Edits to an antibody Fv directed at the sulfur relay protein TusB/DsrH

An acidic protein surface poses a chemical problem: its carboxylates are well solvated, and a binder must compensate for the water it displaces. The site examined here, on TusB/DsrH from Aneurinibacillus migulanus, was such a surface, largely helical and interspersed with leucines. All structures and binding effects were computed rather than measured.

Target sequence: MEKALFILSKQKDQIADDIIAETGNGTVVLVQDAVYRQNEWSLPVYAEKDDVEARGIRSRYELVEIEEILDLIELHSHVIVL

Starting Fv: VH: EVQLVESGGGLVRPGRSLRLSCTVSGFTLADKAMSWVRQAPGKGLEWISFIHYESKGYTKEYAASVKGRFTISRDDSKNIAYLQMNSLKTEDTAVYYCTRVLGVKHRGYGSYIINVWGQGTTVTVSS VL: DIQMTQSPSSLSASVGDRVTITCRTSQDIRIALAWYQQKPGKAPKLLIFDASDLFTGVPSRFSGSGSGTVFTLTISSLQPEDFAAYYCQQGYSFPLTFGQGTRLEIK

Predicted complex (target, then binder):
């Protein structure tokens, strides 16, 4: 079973939401304006630290640094950028 | 292609020093944590040292067996990691592997995983 | 330090057999466990990370399971190239530690 890594960049994207709900497993990383999201997914969700700080918000999700995102990319066979 | 190439191994007498180098290619060293793992002849794997990248403060970790004698370091501009081994003992005889370490965050903890190994360099400490 | 104990230490099996190797940890490491394969004279290779996730390029006959303190590596149909040593590694806390290894020999 291959786990997907979803990298989301938009605050709103119903297609992305539908794809993630259909997949049912994997990890979500929020970058750029996606860090504004408030979704309650059952999957692990992380927000990129610099993007959160640049926008002056408090994320409900655990923060990750760019190096950690690169590591996740190295470990996933299925990376989906939305 | 990702490669790690160790150099600097050899035969030395107890009490002496060696410096191992690990030259990386196919990726940017500055983006990755690095570690050293050794394997004594006919024995299993022993992790001995780890160094984080800049955004994590270049923090370092050591196994008790080498702490105080070995120093891990990195020169990101040259894409080289190092292991300075001082006060060598016969029990330090091993193949030394440079390794690239990936970190995975989970809820409430992290996980460190070695995804690339070098070919190893042999250090023999003998009187 | 987290102690890692593999069982068995060695085993012999035939091509086509199902083989299971167990790794026990001295404390809860959640799923922070990786498995490595090492052939004679070669560096180890990553097989499984996070207890059950297959690393890219690893044959699907390899699988991992477990959480907490007991983990297993399974080879569903042993092939001649699977003749190697296998190591578990916890990545939960420093010092990072390996199991003592399991030598798999083909009859």
């Amino acid at each position: 079973m291959e786990k997907a890594l979803f990298i989301l960049s938009k605050q709103k994207d119903q297609i992305a939401d539908d794809i993630i709900a259909e997949t049912g497993n994997g990890t979500v990383v929020l970058v750029q304006d996606a860090v504004y999201r408030q979704n309650e997914w059952s999957l692990p969700v992380y927000a990129e630290k610099d993007d959160v700080e640049a926008r002056g918000i408090r994320s409900r999700y655990e923060l990750v640094e760019i190096e950690e995102i690169l590591d996740l990319i190295e470990l996933h066979s299925h990376v989906i950028v939305l | 292609e990702v490669q790690l190439v160790e150099s600097g191994g050899g035969l030395v007498r107890p009490g002496r020093s060696l410096r191992l180098s690990c030259t990386v290619s196919g990726f940017t060293l500055a983006d990755k944590a690095m570690s050293w793992v050794r394997q004594a002849p006919g024995k299993g794997l022993e992790w001995i040292s780890f160094i984080h990248y800049e955004s994590k403060g270049y923090t370092k970790e050591y196994a008790a067996s080498v702490k105080g004698r070995f120093t891990i370091s990195r020169d990101d501009s040259k894409n080289i990691a190092y292991l300075q081994m001082n006060s060598l003992k016969t029990e330090d005889t091993a193949v030394y592997y440079c390794t690239r370490v990936l970190g995975v965050k989970h809820r409430g903890y992290g996980s460190y995983i070695i995804n690339v190994w070098g070919q190893g360099t042999t250090v023999t400490v003998s009187s | 330090d987290i102690q890692m104990t593999q069982s068995p230490s060695s085993l012999s099996a035939s091509v086509g057999d199902r083989v299971t190797i167990t790794c026990r940890t001295s404390q809860d490491i959640r799923i922070a466990l990786a498995w490595y394969q090492q052939k004679p004279g070669k560096a180890p290779k990553l097989l499984i990370f996070d207890a059950s996730d297959l690393f890219t390029g690893v044959p699907s006959r390899f699988s991992g399971s477990g959480s907490g303190t007991v983990f297993t590596l399974t080879i569903s149909s042993l092939q001649p190239e699977d003749f190697a040593a296998y190591y578990c590694q916890q990545g939960y806390s420093f010092p990072l530690t390996f199991g003592q290894g399991t030598r798999l020999e083909i009859k």

Numbering is sequential along each chain. Binder residues are labelled heavy-chain or light-chain, and residues given as their contacts belong to the target.

Round 1 introduced heavy-chain K56R/R107Q. Lys56, in CDR-H2, had formed a salt bridge with Glu68, while Arg107, in CDR-H3, grazed Tyr46 and Glu62. The variant was predicted to bind more strongly than the starting design and became the running best. Arg56 bridged both Glu65 and Glu68, and Gln107 lay against Tyr46 with a backbone hydrogen bond. The broad guanidinium group plausibly suited the paired carboxylates, although neither edit was tested alone.

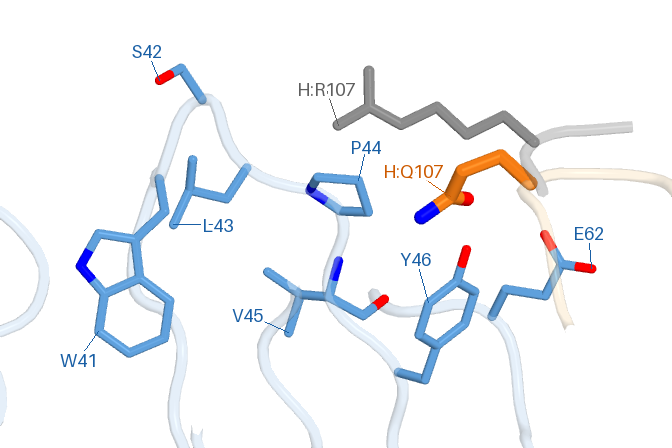
Heavy-chain R107Q near target Tyr46 and Glu62, with the old side chain gray, the new one orange and target residues blue. Dashes in these pictures mark polar contacts in a single prediction; a bond that most other predictions lack is treated as absent in the text.

Round 2 tested heavy-chain R56E/R100L/K105M. Arg56 had paired with Glu65 and Glu68, and in CDR-H3, Arg100 with Glu74 and Lys105 with Glu62. The edits likely made the Fv a far looser binder than the running best. No reliable complex was obtained, presumably because three positive charges facing carboxylates were removed and one was replaced by an acid.

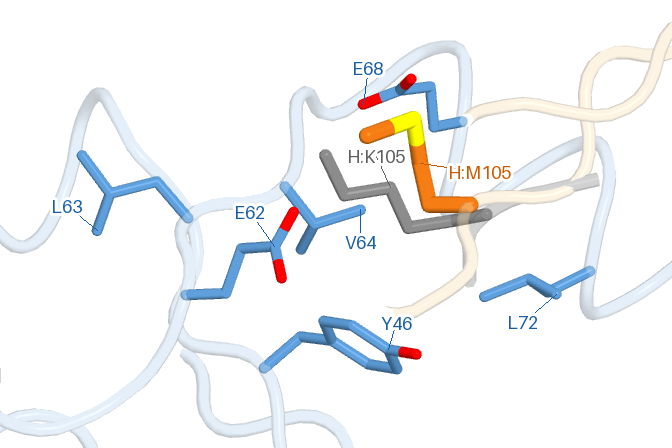
Heavy-chain K105M, superposed on the earlier pose, near target Tyr46, Glu62 and Glu68.

In round 3, heavy-chain D31Y/K32R modified CDR-H1, where Asp31 had rested on Leu70 and Lys32 had bridged Asp71 and Glu74. Predicted affinity held steady, and the edits were not kept. Tyr31 reached Glu67 as well as Leu70, and Arg32 retained both salt bridges while touching Leu70. The added contact brought no evident benefit.

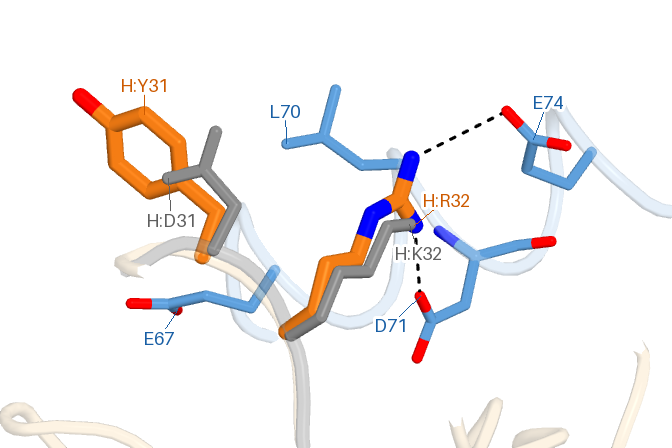
Heavy-chain D31Y/K32R beside target Glu67, Leu70, Asp71 and Glu74.

Round 4 combined heavy-chain K32R/N115D, changing the lysine that bridged Asp71 and Glu74 and a CDR-H3 asparagine that only brushed Glu74. The Fv ended up binding about as well as before in the model, and the running best stood. Arg32 again preserved the bridges, while Asp115 placed a like charge near Glu74, perhaps tolerated because basic residues already engaged that glutamate.

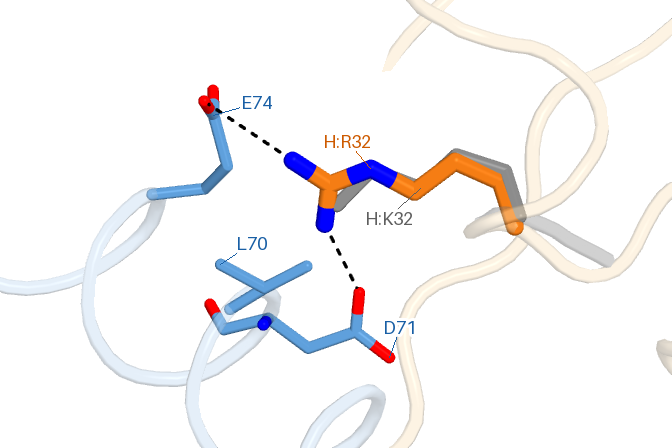
Heavy-chain K32R beside target Leu70, Asp71 and Glu74.

Round 5 assessed heavy-chain S55D/L102Y. Ser55 had hydrogen-bonded to Glu67, and Leu102, in CDR-H3, had nestled against Asp71, Glu74 and Leu75. The variant was predicted to bind far less strongly than the running best. Tyr102 kept those contacts and hydrogen-bonded to Glu74, but Asp55 faced Glu67 with a like charge, and heavy-chain Gln107 and Ile113 lost their contacts with Tyr46 and Leu75, respectively. Repulsion and a loop disturbed by the larger ring were both possible causes.

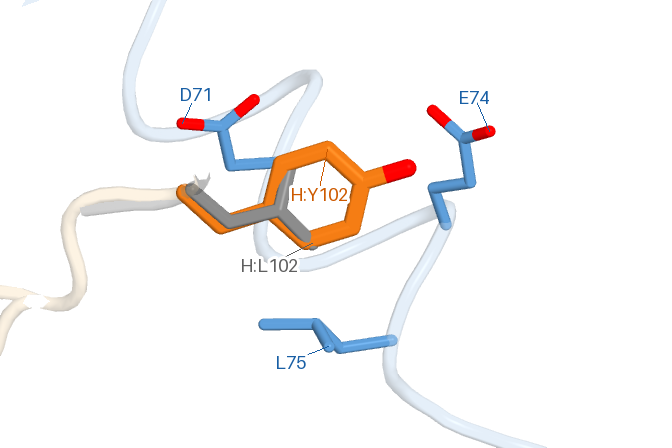
Heavy-chain L102Y against target Asp71, Glu74 and Leu75.

Round 6 made heavy-chain L102Q/K105F/G108F, all in CDR-H3. Leu102 had covered Asp71, Glu74 and Leu75, Lys105 had bound Glu62 and the Leu63 backbone, and the Gly108 backbone had hydrogen-bonded to Glu62. These edits likely produced a much looser binder. The Fv had no dependable placement, which could reflect lost nonpolar contact, lost charge or a glycine position unable to accept a ring.

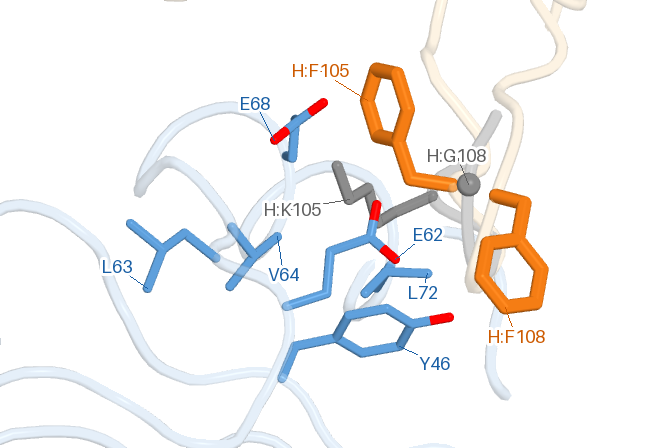
Heavy-chain K105F/G108F, superposed on the earlier pose, near target Tyr46, Glu62 and Val64.

In round 7, the Fv received heavy-chain L102Q and light-chain F55W, replacing two residues that had both contacted Leu75, the latter from CDR-L2. Predicted affinity fell sharply. The binding geometry was again uncertain; a polar amide and a bulkier indole may have spoiled the hydrophobic fit around Leu75.

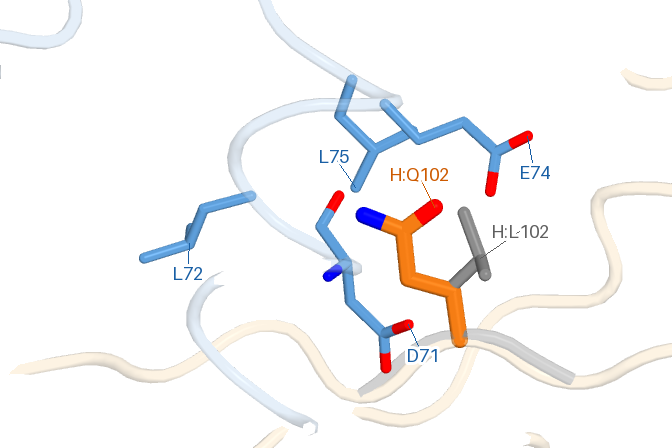
Heavy-chain L102Q, superposed on the earlier pose, near target Asp71, Glu74 and Leu75.

Round 8 examined heavy-chain D31Y/Q107R/N115D. Asp31 had touched Leu70, Gln107 had engaged Tyr46, and Asn115 had skimmed Glu74. The Fv ended up binding better in the model, and this variant became the running best. Tyr31 spanned Glu67 and Leu70, the restored Arg107 only grazed Glu62, and Asp115 lay near Glu74. Heavy-chain Lys32 and Arg100 now pressed against Glu74, and Lys105 switched its salt bridge from Glu62 to Glu68. These shifts may have helped, but no single edit could be credited, and D31Y and N115D had each brought no gain alongside K32R.

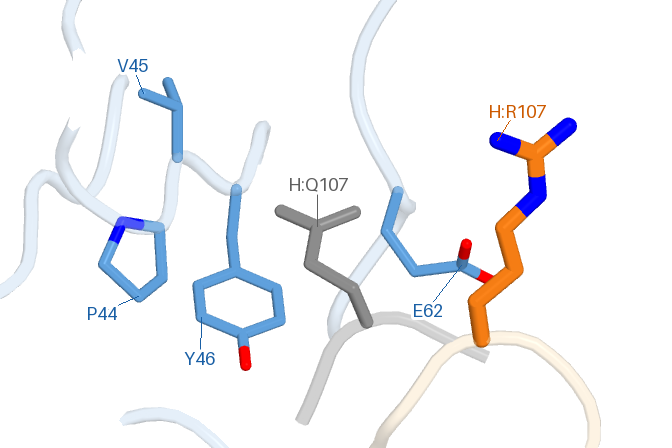
Heavy-chain Q107R near target Tyr46 and Glu62.

Round 9 assessed heavy-chain R100K/R107S with light-chain L54A. Arg100 had lain against Glu74 in a salt bridge, whereas Arg107 and Leu54 had only fleeting contact with Glu62 and Met1, respectively. The variant was predicted to bind far less strongly than the running best. Lys100 kept the bridge but not the packing, heavy-chain Lys32 also stopped packing on Glu74, and heavy-chain Lys105 lost its backbone hydrogen bond to Tyr46. Arginine's shape may therefore have mattered at position 100, although the other edits could have acted indirectly.

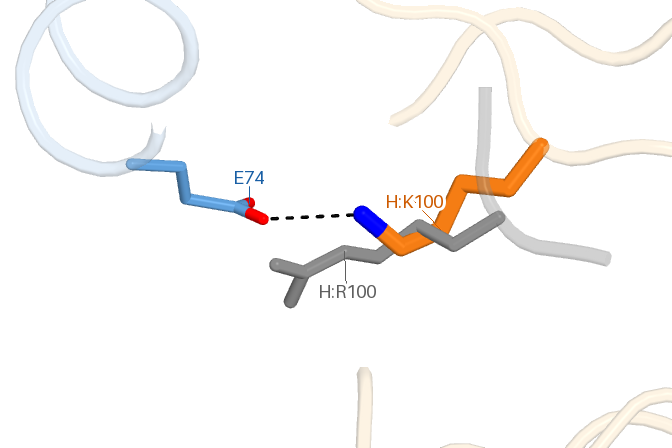
Heavy-chain R100K beside target Glu74.

Round 10 joined heavy-chain Y53R/L102F to light-chain D53S. Tyr53 had leaned on Glu67, Leu102 on Asp71, Glu74 and Leu75, and Asp53 had formed a salt bridge with Lys3. The combination likely made the Fv a far looser binder. No credible pose emerged, so the altered packing could not be separated from the loss of the acid opposite Lys3.

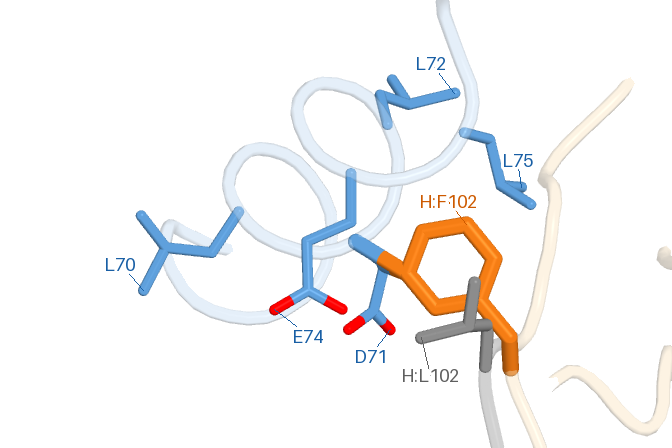
Heavy-chain L102F near target Asp71, Glu74 and Leu75.

In round 11, heavy-chain K32R/R56K/R107Y replaced the lysine bridging Asp71 and Glu74, the arginine bridging Glu65 and Glu68, and the arginine at the edge of Glu62. Predicted affinity fell. All these salt bridges survived, and Tyr107 remained peripheral, so the contacts offered little explanation. Together with round 1, the result hinted at a preference for arginine at position 56.

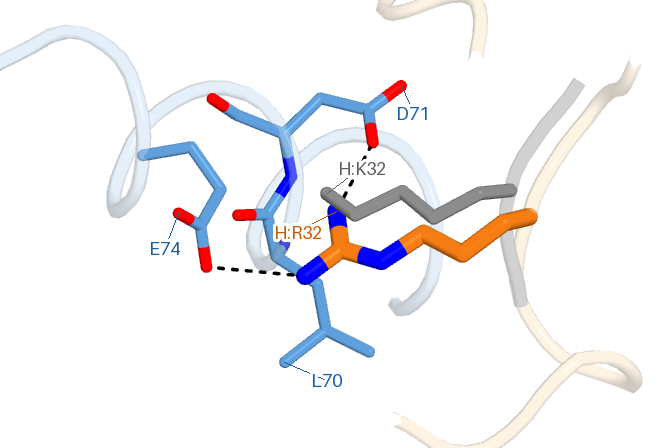
Heavy-chain K32R near target Leu70, Asp71 and Glu74.

Round 12 paired heavy-chain K105R with light-chain F49A. Lys105 had contacted Tyr46, Glu62, Leu63 and Glu68, and the framework residue Phe49 had lain against Leu75. The Fv ended up binding worse in the model. Arg105 kept the polar interactions but no longer packed against Glu62, and Ala49 scarcely reached Leu75. Reduced packing at either position was a plausible cause.

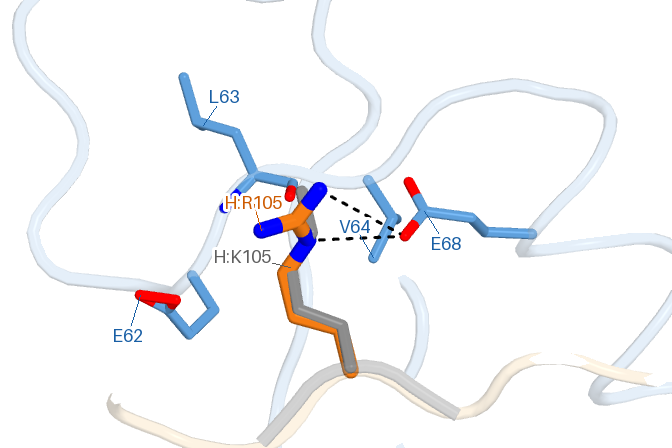
Heavy-chain K105R among target Glu62, Leu63, Val64 and Glu68.

Round 13 assessed heavy-chain L102K with light-chain F49Y/L54D. Leu102 and Phe49 had both met Leu75, and Leu54 had brushed Met1. The variant was predicted to bind far less strongly than the running best. No trustworthy complex resulted, possibly because polar groups suited the surroundings of Leu75 poorly, even a lysine with acids nearby.

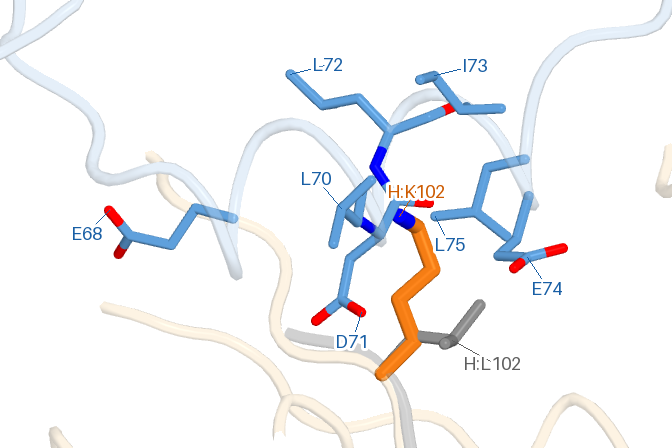
Heavy-chain L102K, superposed on the earlier pose, near target Asp71, Glu74 and Leu75.

Round 14 introduced heavy-chain K32R/H52N/G110V. Lys32 had bound Asp71, Glu74 and the Leu70 backbone, while His52 and Gly110 made no persistent contact. The edits likely left the Fv neither tighter nor looser, and were not kept. Arg32 reproduced the lysine's interactions, and Asn52 and Val110 stayed clear of the target, which probably explained the tolerance, although heavy-chain Arg56 lost its bridge to Glu65.

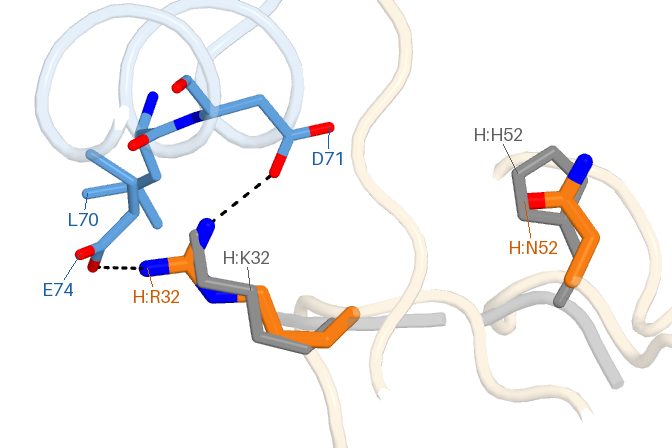
Heavy-chain K32R/H52N, shown with target Leu70, Asp71 and Glu74.

In round 15, the Fv received heavy-chain S55N/R100S and light-chain L54R. Ser55 had hydrogen-bonded to Glu67, Arg100 had paired with Glu74, and Leu54 had grazed Met1. Predicted affinity fell steeply. Asn55 hydrogen-bonded to both Glu65 and Glu67, and Arg54 remained marginal, but Ser100 made no stable contact. Loss of the Glu74 salt bridge was the most apparent explanation.

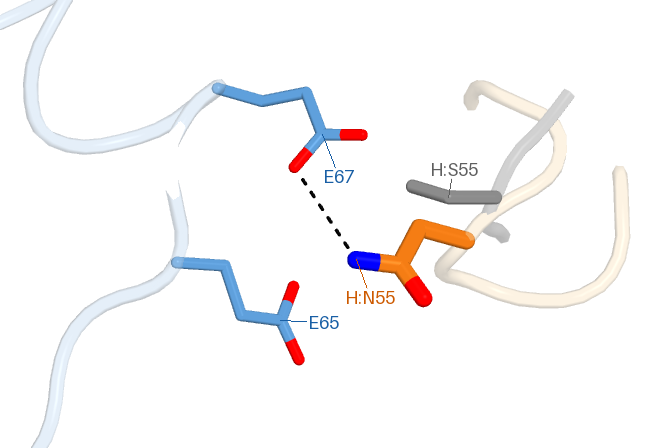
Heavy-chain S55N beside target Glu65 and Glu67.

The best design overall was that of round 8, which differed from the start by heavy-chain D31Y/K56R/N115D. It was predicted to bind far more strongly than the starting Fv, with a confidently modelled interface.

Final Fv: VH: EVQLVESGGGLVRPGRSLRLSCTVSGFTLAYKAMSWVRQAPGKGLEWISFIHYESRGYTKEYAASVKGRFTISRDDSKNIAYLQMNSLKTEDTAVYYCTRVLGVKHRGYGSYIIDVWGQGTTVTVSS VL: DIQMTQSPSSLSASVGDRVTITCRTSQDIRIALAWYQQKPGKAPKLLIFDASDLFTGVPSRFSGSGSGTVFTLTISSLQPEDFAAYYCQQGYSFPLTFGQGTRLEIK

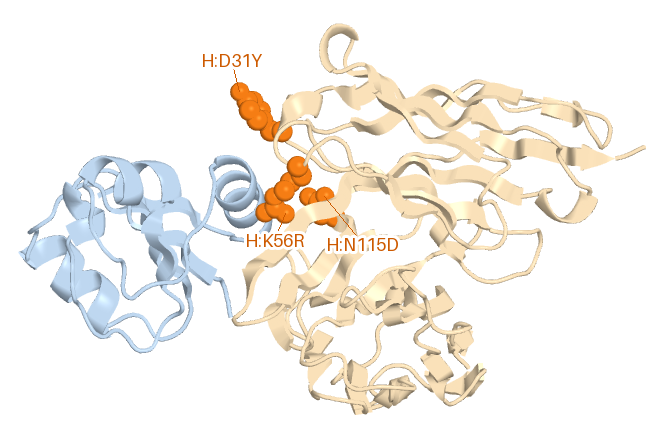
The final complex, with the target pale blue, the binder pale orange and side chains differing from the start as orange spheres.

The predictions favored basic side chains opposite the target's acids. On the heavy chain, these were arginine at 100 for Glu74, lysine or arginine at 32 for Asp71 and Glu74, lysine at 105 near Glu62 and Glu68, and, more tentatively, arginine at 56 for Glu65 and Glu68. Target Leu75 was best served by heavy-chain Leu102 with light-chain Phe49 and Phe55. Heavy-chain Tyr31, Tyr53 and Ser55 met target Glu67, and light-chain Asp53 complemented target Lys3.

The predictions argued against removing those positive charges, placing acids at heavy-chain 55 or 56, or changing the size or polarity of the residues around Leu75. Every variant that replaced heavy-chain Leu102 or Arg100 fared far worse, as did those replacing heavy-chain Ser55 or the peripheral light-chain Leu54. Because edits were always combined, these preferences at individual positions remained inferences.